The target was the phosphatidylglycerol/phosphatidylinositol transfer protein from Mortierellaceae.

Target sequence: MKFIAAFVALVAASVVNAQSPAFTNCAAAPQMTVSSLTLDPYPLCINKNVCATITGTSTTPIDGDATLAITGRYLGRLVYTDNQDLCAVLGASGHACPVPITTTQVTACILVKPNAPPNIGVALTITATNGDGGVIFCQTATVTAVTCP

Starting minibinder sequence: SVEELFNLMFWALDEYVDNPEHRERLKRKLREFQKRASGTIEEIRLAFIREMSGEPGFEGVKAFLLQ

A model of the two together, with the target as the first chain:
Amino acid sequence: MKFIAAFVALVAASVVNAQSPAFTNCAAAPQMTVSSLTLDPYPLCINKNVCATITGTSTTPIDGDATLAITGRYLGRLVYTDNQDLCAVLGASGHACPVPITTTQVTACILVKPNAPPNIGVALTITATNGDGGVIFCQTATVTAVTCP
Amino acid sequence: SVEELFNLMFWALDEYVDNPEHRERLKRKLREFQKRASGTIEEIRLAFIREMSGEPGFEGVKAFLLQ
């Protein structure tokens, strides 16, 4: 019985909980086919920024009127909402709208609002809607937010 | 999980109870309820609602938990 092995396993479990959850498509006919959406940091830190790296291929440019809507539910109850100007968020990360269809990866950084519920698995839905009313993407996963130092 | 349900309930007290005296009283009652609660998530949720109904400040939390 090796004390060092048990200690290392506990430390690794307590320090490394960083693997972003796998997101899945919730759009019937998305303009962007998302191959990955990765959150950094994960778990989410309440009242701190999170950045999503979104990789995919698009049939339509993202225009300047595009919006981002984020909802979170627990047991069907709405526990989180956030609505953003998608192009303001993308522009802050160096992706000026219109974003051309040749762009295959974008980063979007937003604040995890201070009223986010901690320590529960929230069914998160992220929907980007283009200025033409088409859905750019809809992506869903179970995510956890925590209080960070 | 039942642990997550209690985390949600404590969060709802912070979110929906504006009066700090009502909020602290309800938190004390929730901590005591947590010690003796048993059953499914649904049974525990409904039992909490039943026990706290009529307490000052609980109406918003009740509406949220009944969604």

Every structure and outcome described here reflects a computed prediction of the interface, not a laboratory measurement.

## Step 1: I41L

The first substitution was I41L. It was predicted to leave binding about the same. Ile41, in the binder's third helix, only grazed Leu75 of the target, and leucine did likewise. Exchanging similar hydrophobic side chains at so marginal a contact presumably altered little, and the starting design remained the current lead.

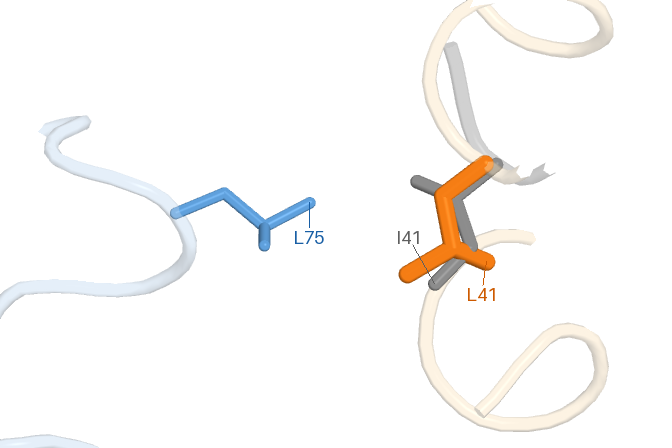
I41L beside target Leu75, with the old side chain in gray, the new one in orange and the target in blue. In every panel, a dashed line is a polar contact in that particular model; only those that persist from model to model count as bonds in the text.

## Step 2: S1M/F64L

For S1M/F64L, the computed call was far worse. At the binder's N-terminus, methionine brushed target Tyr74 just as serine had. In the fourth helix, Phe64 had rested against target Arg77 and Val79, whereas leucine kept only Arg77, although binder Trp11 gained contact with target Pro118. The smaller side chain may have covered this target strand less well, but its effect was not isolated. Neither substitution was kept.

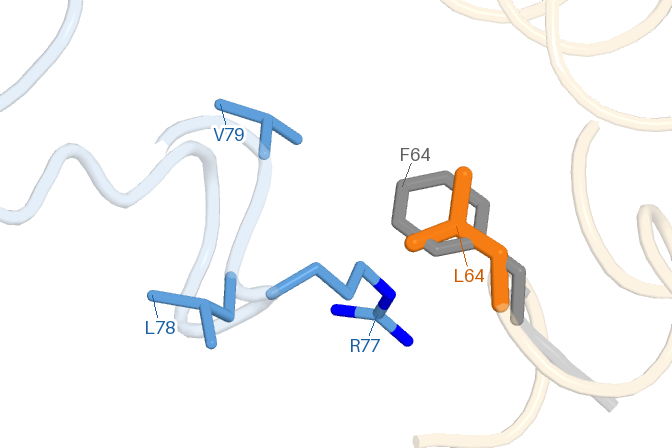
F64L with target Arg77, Leu78 and Val79.

## Step 3: N7S/F64Y

Predicted binding after N7S/F64Y was greatly reduced. Asn7, in the binder's first helix, had hydrogen-bonded to the backbone of target Asn119, while binder Phe64 lay against target Arg77 and Val79. The variant could not be placed reliably on the target and was discarded. Serine may be too short to make the bond, and the tyrosine hydroxyl may fit poorly, but both ideas remained conjecture.

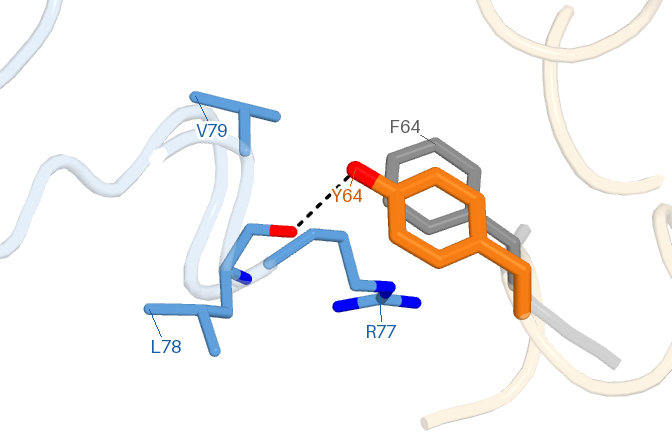
F64Y alongside target Arg77, Leu78 and Val79.

## Step 4: R45L

The R45L variant showed increased predicted affinity relative to the current lead. Arg45, in the binder's third helix, had held a positive charge close to that of target Arg77. The uncharged leucine made only glancing contact with that residue, so the gain probably came from relief of repulsion more than from new packing. This variant became the current lead.

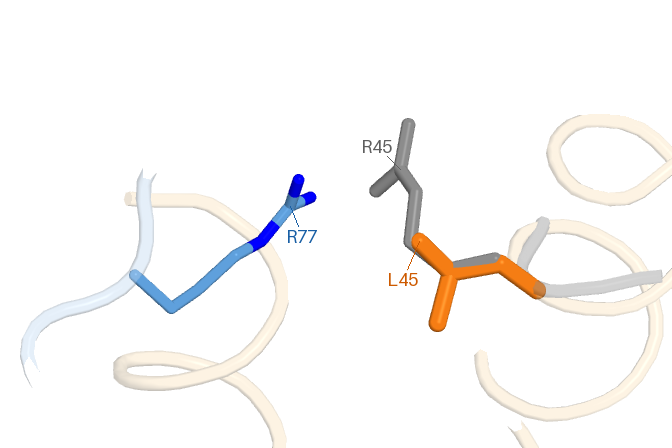
R45L near target Arg77.

## Step 5: E4Q

Against the current lead, E4Q roughly tied on predicted affinity. Glu4, in the binder's first helix, had lain against target Tyr74 and Ile120 and hydrogen-bonded to Tyr74 and the backbone of target Gly121. Glutamine preserved all but the bond to Tyr74, and binder Ile41 settled against target Leu75. Neither that bond nor the negative charge therefore seemed essential. Glu4 was retained.

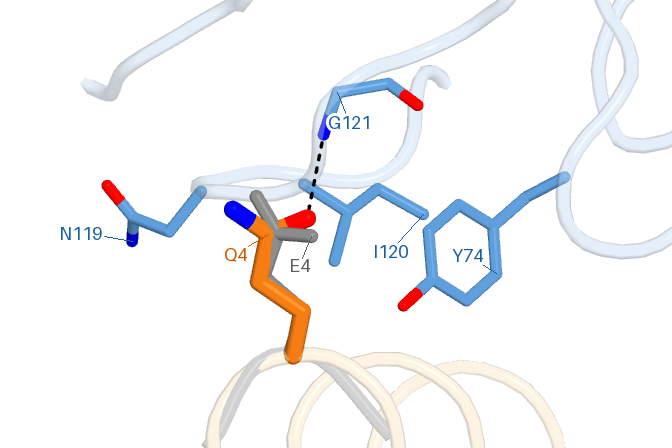
E4Q among target Tyr74, Asn119, Ile120 and Gly121.

## Step 6: N7Y/Y16G

Next came N7Y/Y16G. It was predicted to harm binding severely. Binder Tyr7 leaned on target Asn119 and Ile120 but lacked asparagine's backbone hydrogen bond, while glycine at loop position 16 gave up a faint contact with target Leu78. Hydrogen bonds from binder Glu15 to target Asn115 and from binder Gln67 to the target Leu78 backbone also disappeared. Either the bulky ring or the flexible glycine could have unsettled the interface, and the pair was dropped.

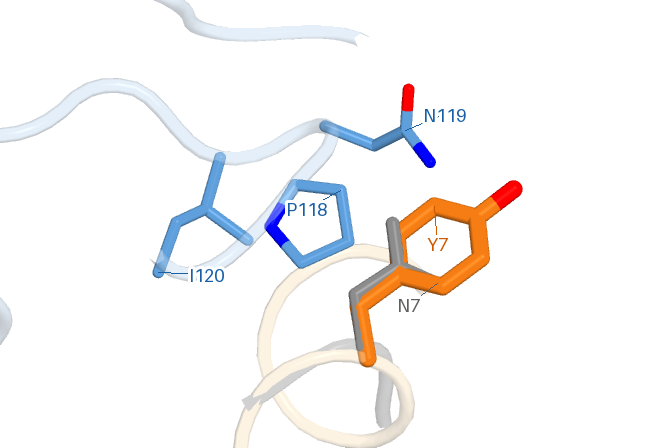
N7Y with target Pro118, Asn119 and Ile120.

## Step 7: E4L

For E4L, the prediction was far worse binding. Leucine still met target Ile120, but lost glutamate's packing and hydrogen bond with target Tyr74 and its bond to the target Gly121 backbone. Binder Asn7 also lost its bond to target Asn119. Since glutamine had been tolerated, this position appeared to need a polar tip able to engage the backbone of the target loop. The current lead was unchanged.

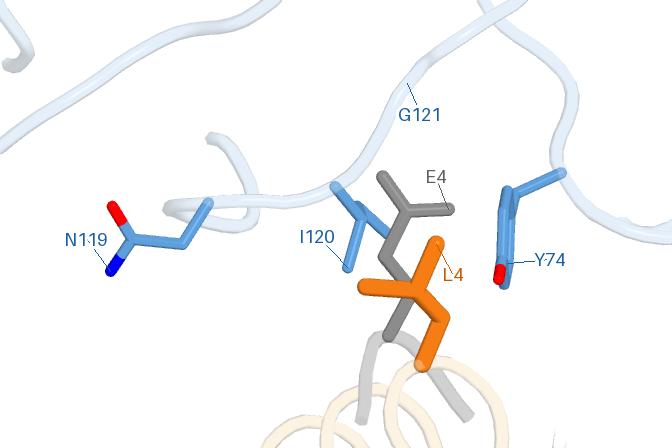
E4L among target Tyr74, Asn119, Ile120 and Gly121.

## Step 8: L5Q/F64Y

Binding after L5Q/F64Y was reduced, as modelled. In the binder's first helix, Gln5 skimmed target Tyr74 and Leu75 as leucine had. Binder Tyr64 stayed against target Arg77 but exchanged contact with Val79 for a hydrogen bond to the Leu78 backbone. Binder Gln67 lost its hold on target Arg77 and Leu78, and binder Glu4 its bond to Tyr74. The new hydroxyl may have displaced Gln67, although L5Q could also have contributed. Neither was adopted.

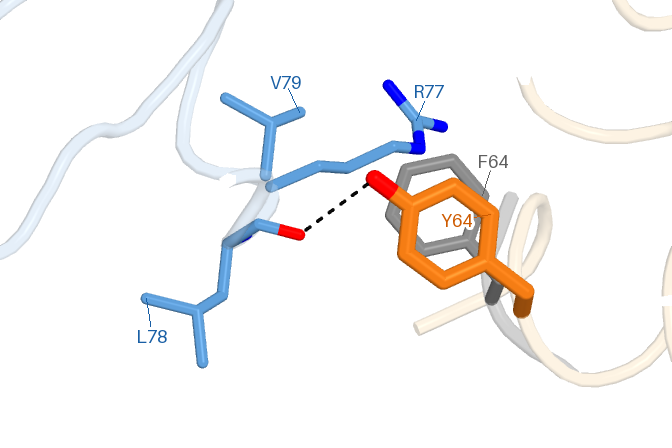
F64Y beside target Arg77, Leu78 and Val79.

## Step 9: L8F/M52F

With L8F/M52F on the binder, computed affinity rose relative to the current lead. Leu8, in the first helix, had engaged only target Tyr74, whereas phenylalanine also reached Val79 and Ile120. Position 52, in the binder's third helix, had no consistent target contact before or after.

The surrounding contacts shifted too. The backbone of binder Leu5 gained a hydrogen bond to target Tyr74, and binder Ile41 closed against target Leu75. Binder Glu4 lost its packing and bond with Tyr74, and binder Phe64 its contact with Val79. The larger ring at position 8 plausibly helped by bridging hydrophobic residues of the target's strands and loop, though an indirect effect of Phe52 could not be excluded. Both substitutions joined R45L in the current lead.

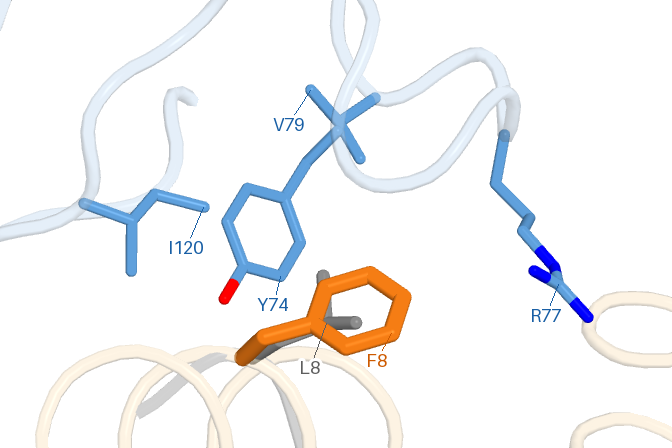
L8F with target Tyr74, Arg77, Val79 and Ile120.

## Step 10: S1L/L65E

Against the current lead, S1L/L65E lost heavily on predicted affinity. Binder Leu1 lacked serine's light touch on target Tyr74. In the fourth helix, Glu65 preserved leucine's backbone hydrogen bond to target Arg77, and the backbone of binder Phe64 gained one to the same residue. These contacts did not explain the loss, and the pair was set aside.

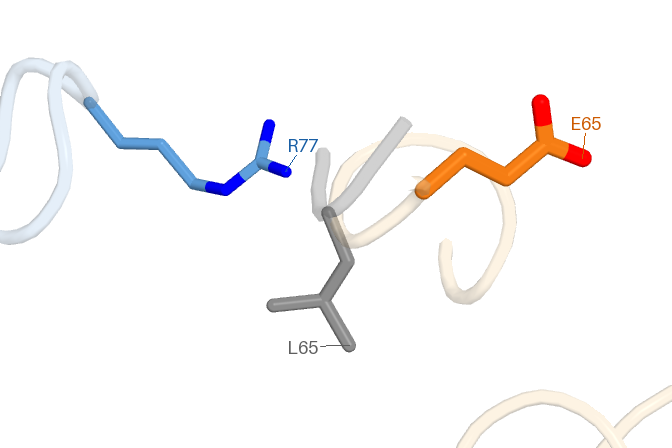
L65E near target Arg77, with the old binder laid onto the new pose.

## Step 11: E15S/F64W

The next pair was E15S/F64W. It was expected to weaken binding greatly. Serine, in the binder's first helix, lost the hydrogen bond that Glu15 had made to target Asn115. Binder Trp64 kept contact with target Arg77 and added Val79, while the backbone of binder Gln67 bonded to Arg77. The missing bond or the bulk of tryptophan may have outweighed these additions, but this step could not separate them. Neither was carried forward.

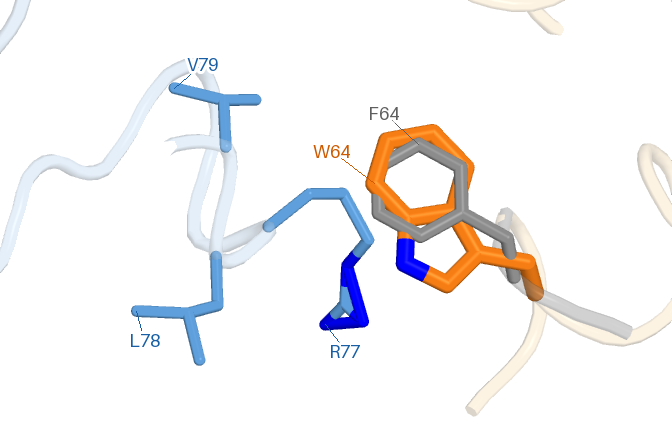
F64W with target Arg77, Leu78 and Val79.

## Step 12: Y16F/L46M

For Y16F/L46M, the computed call was no appreciable difference. Phenylalanine at binder loop position 16 lost tyrosine's slight contact with target Leu78, and position 46, in the third helix, made no lasting target contact as either residue. Both changes were conservative and peripheral, which probably explained their tolerance. The current lead stood.

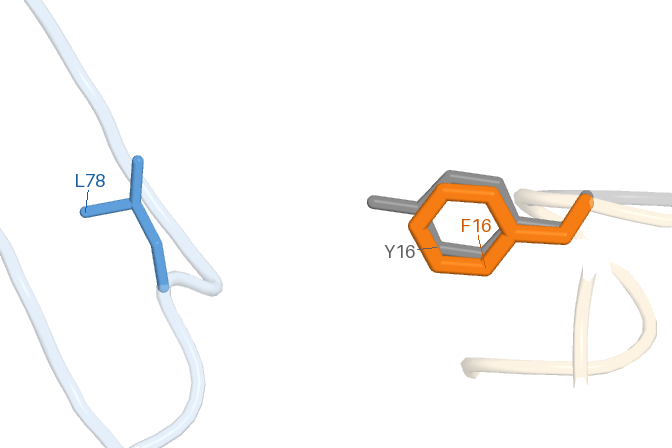
Y16F beside target Leu78.

## Step 13: F8Y/W11L

Modelled binding after F8Y/W11L fell sharply. Binder Phe8 had spanned target Tyr74, Val79 and Ile120. One helical turn along, Trp11 had covered target Val79 and Pro117 and hydrogen-bonded to the Asn115 backbone. No dependable arrangement emerged for the variant, which was discarded. Leucine lacks tryptophan's broad face and ring NH, and tyrosine brings a hydroxyl to a largely hydrophobic site, so either could have been responsible.

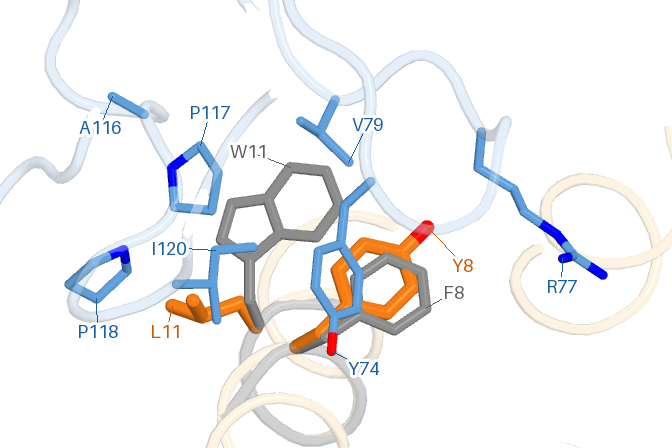
F8Y/W11L laid onto the earlier design's pose, with target residues including Tyr74, Val79, Pro117 and Ile120.

## Step 14: E4L/W11D

The E4L/W11D variant had much lower predicted affinity than the current lead. Its position on the target was also uncertain, and it was not kept. Leucine could not supply the side-chain bond from binder Glu4 to target Gly121, and aspartate put a small, charged group where binder Trp11 had met target Val79 and Pro117. Because E4L alone had already been very damaging in an earlier background, the cost of W11D remained unresolved.

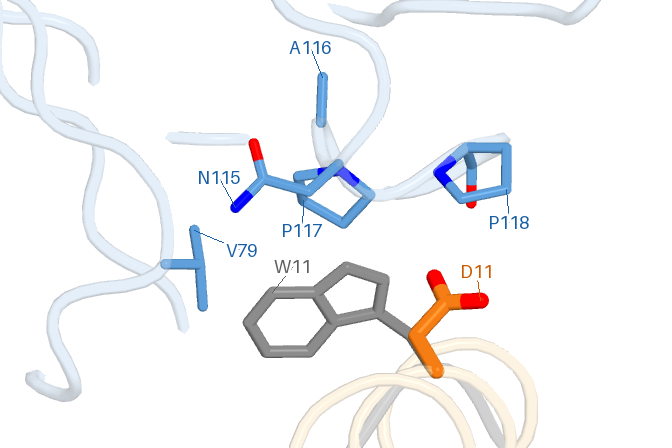
W11D laid onto the earlier design's pose, with target Val79, Asn115, Ala116, Pro117 and Pro118.

## Step 15: E15R

Against the current lead, E15R came out about level on computed affinity. Binder Glu15 had hydrogen-bonded to target Asn115, which arginine merely brushed. The bond thus seemed dispensable, and even a reversed charge was tolerated. This pointed toward F64W as the likelier cause of the loss in step 11, although serine need not behave like arginine. Glu15 stayed.

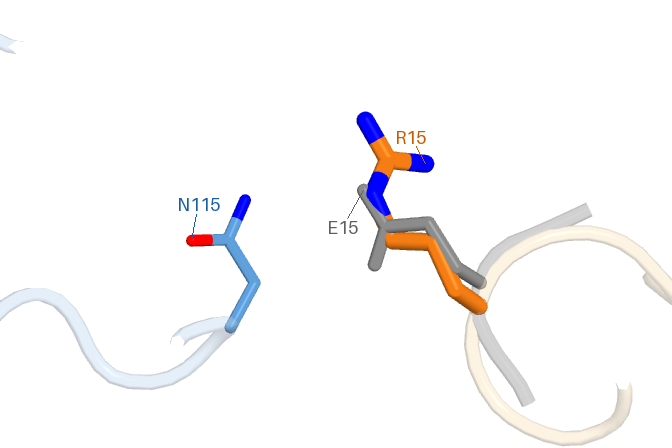
E15R near target Asn115.

## Step 16: L65E

L65E was then tried alone. It was predicted to hurt binding badly. The backbone of binder Leu65 had hydrogen-bonded to target Arg77, whereas glutamate made no stable target contact. That bond had survived in step 10 with a similarly poor result, so its loss was unlikely to be the whole explanation. Leucine may instead help to seat the fourth helix through hydrophobic packing that a charged side chain cannot provide. It was retained.

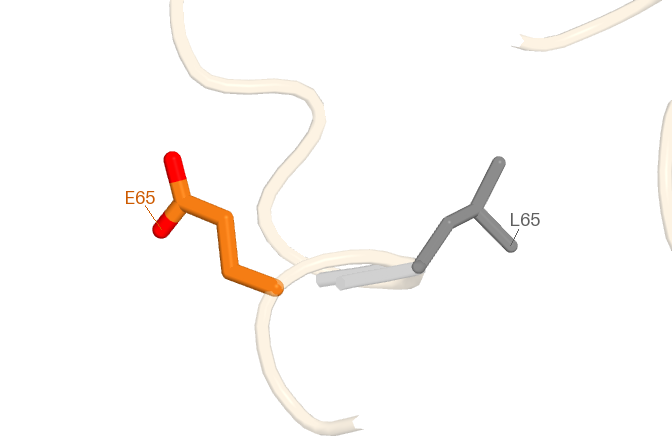
L65E with the old binder laid onto the new pose and no target residue close enough to be drawn.

## Step 17: S1F/W11Y

For S1F/W11Y, the modelled verdict was far worse. Binder Phe1 lost serine's faint contact with target Tyr74. Binder Tyr11 still lay against target Val79 and Pro117, but bonded to the backbone of Val79 instead of Asn115. Binder Phe8 picked up target Leu75 and Arg77, while binder Leu5 lost its backbone bond to Tyr74. The redirected bond may have shifted the first helix unfavorably, though S1F could have shared the blame. Neither was kept.

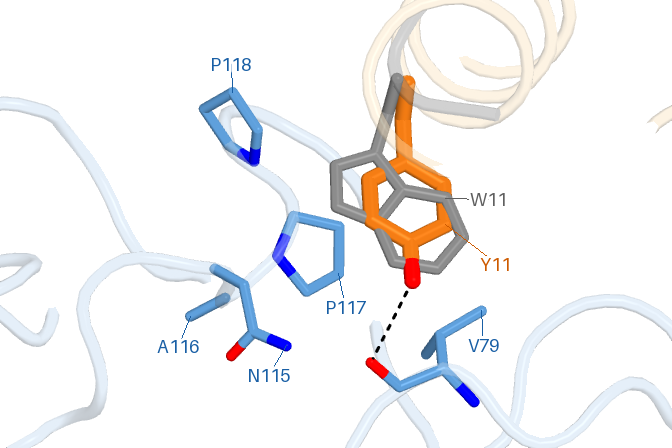
W11Y with target Val79, Asn115, Ala116, Pro117 and Pro118.

## Step 18: L45W

Predicted binding after L45W was much reduced. Like leucine, tryptophan only skirted target Leu75 and Arg77, but binder Ile41 came away from Leu75 and binder Leu5 lost its backbone bond to target Tyr74. The large ring perhaps disturbed the neighboring helices without adding useful contact. Position 45 thus seemed to favor modest size as well as the absence of positive charge, and leucine remained.

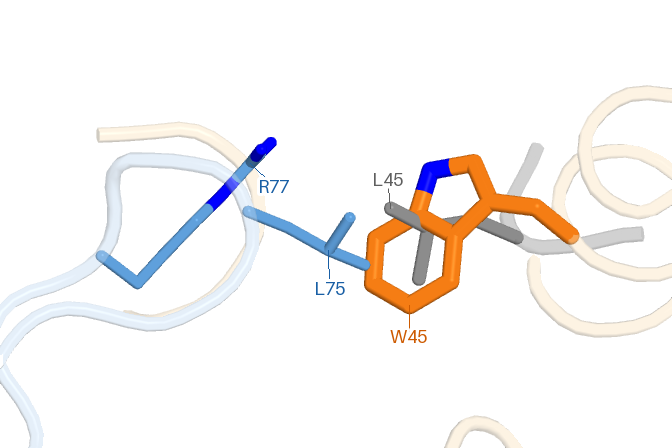
L45W beside target Leu75 and Arg77.

## The resulting design

The best design overall carried L8F/R45L/M52F. It was predicted to bind far better than the starting design, and its interface was modelled with confidence.

Final sequence: SVEELFNFMFWALDEYVDNPEHRERLKRKLREFQKRASGTIEEILLAFIREFSGEPGFEGVKAFLLQ

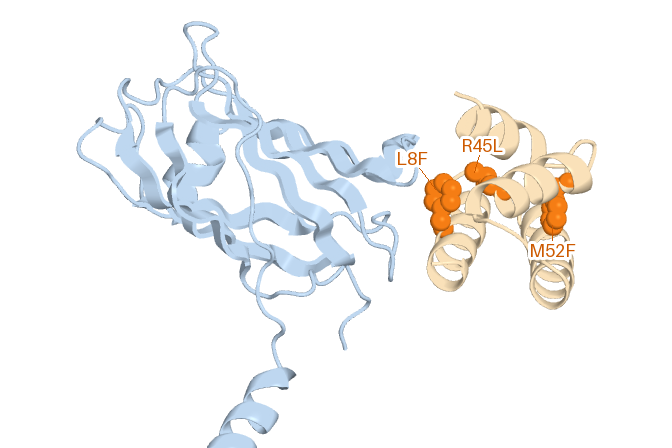
The whole final complex, with the target in pale blue, the binder in pale orange and the side chains that differ from the start as orange spheres.

The predictions favored a first helix that combined aromatic packing with hydrogen bonds to the target's loop backbone. Binder Phe8 spanned target Tyr74, Val79 and Ile120, and binder Trp11 covered target Val79 and Pro117 while bonding to Asn115. Glutamate or glutamine suited binder position 4, which reached target Gly121, whereas leucine did not. Binder Asn7 bonded to target Asn119, and the backbone of binder Leu5 to target Tyr74.

Around target Leu75 and Arg77, the predictions favored medium-sized hydrophobic residues at binder positions 41, 45 and 65, with phenylalanine at 64. They argued against positive charge or great bulk at 45 and against glutamate at 65. Every replacement of binder Asn7, Trp11 or Phe64 also accompanied weaker predicted binding, though always alongside a second substitution, so the predictions favored keeping these residues without establishing the worth of each alone.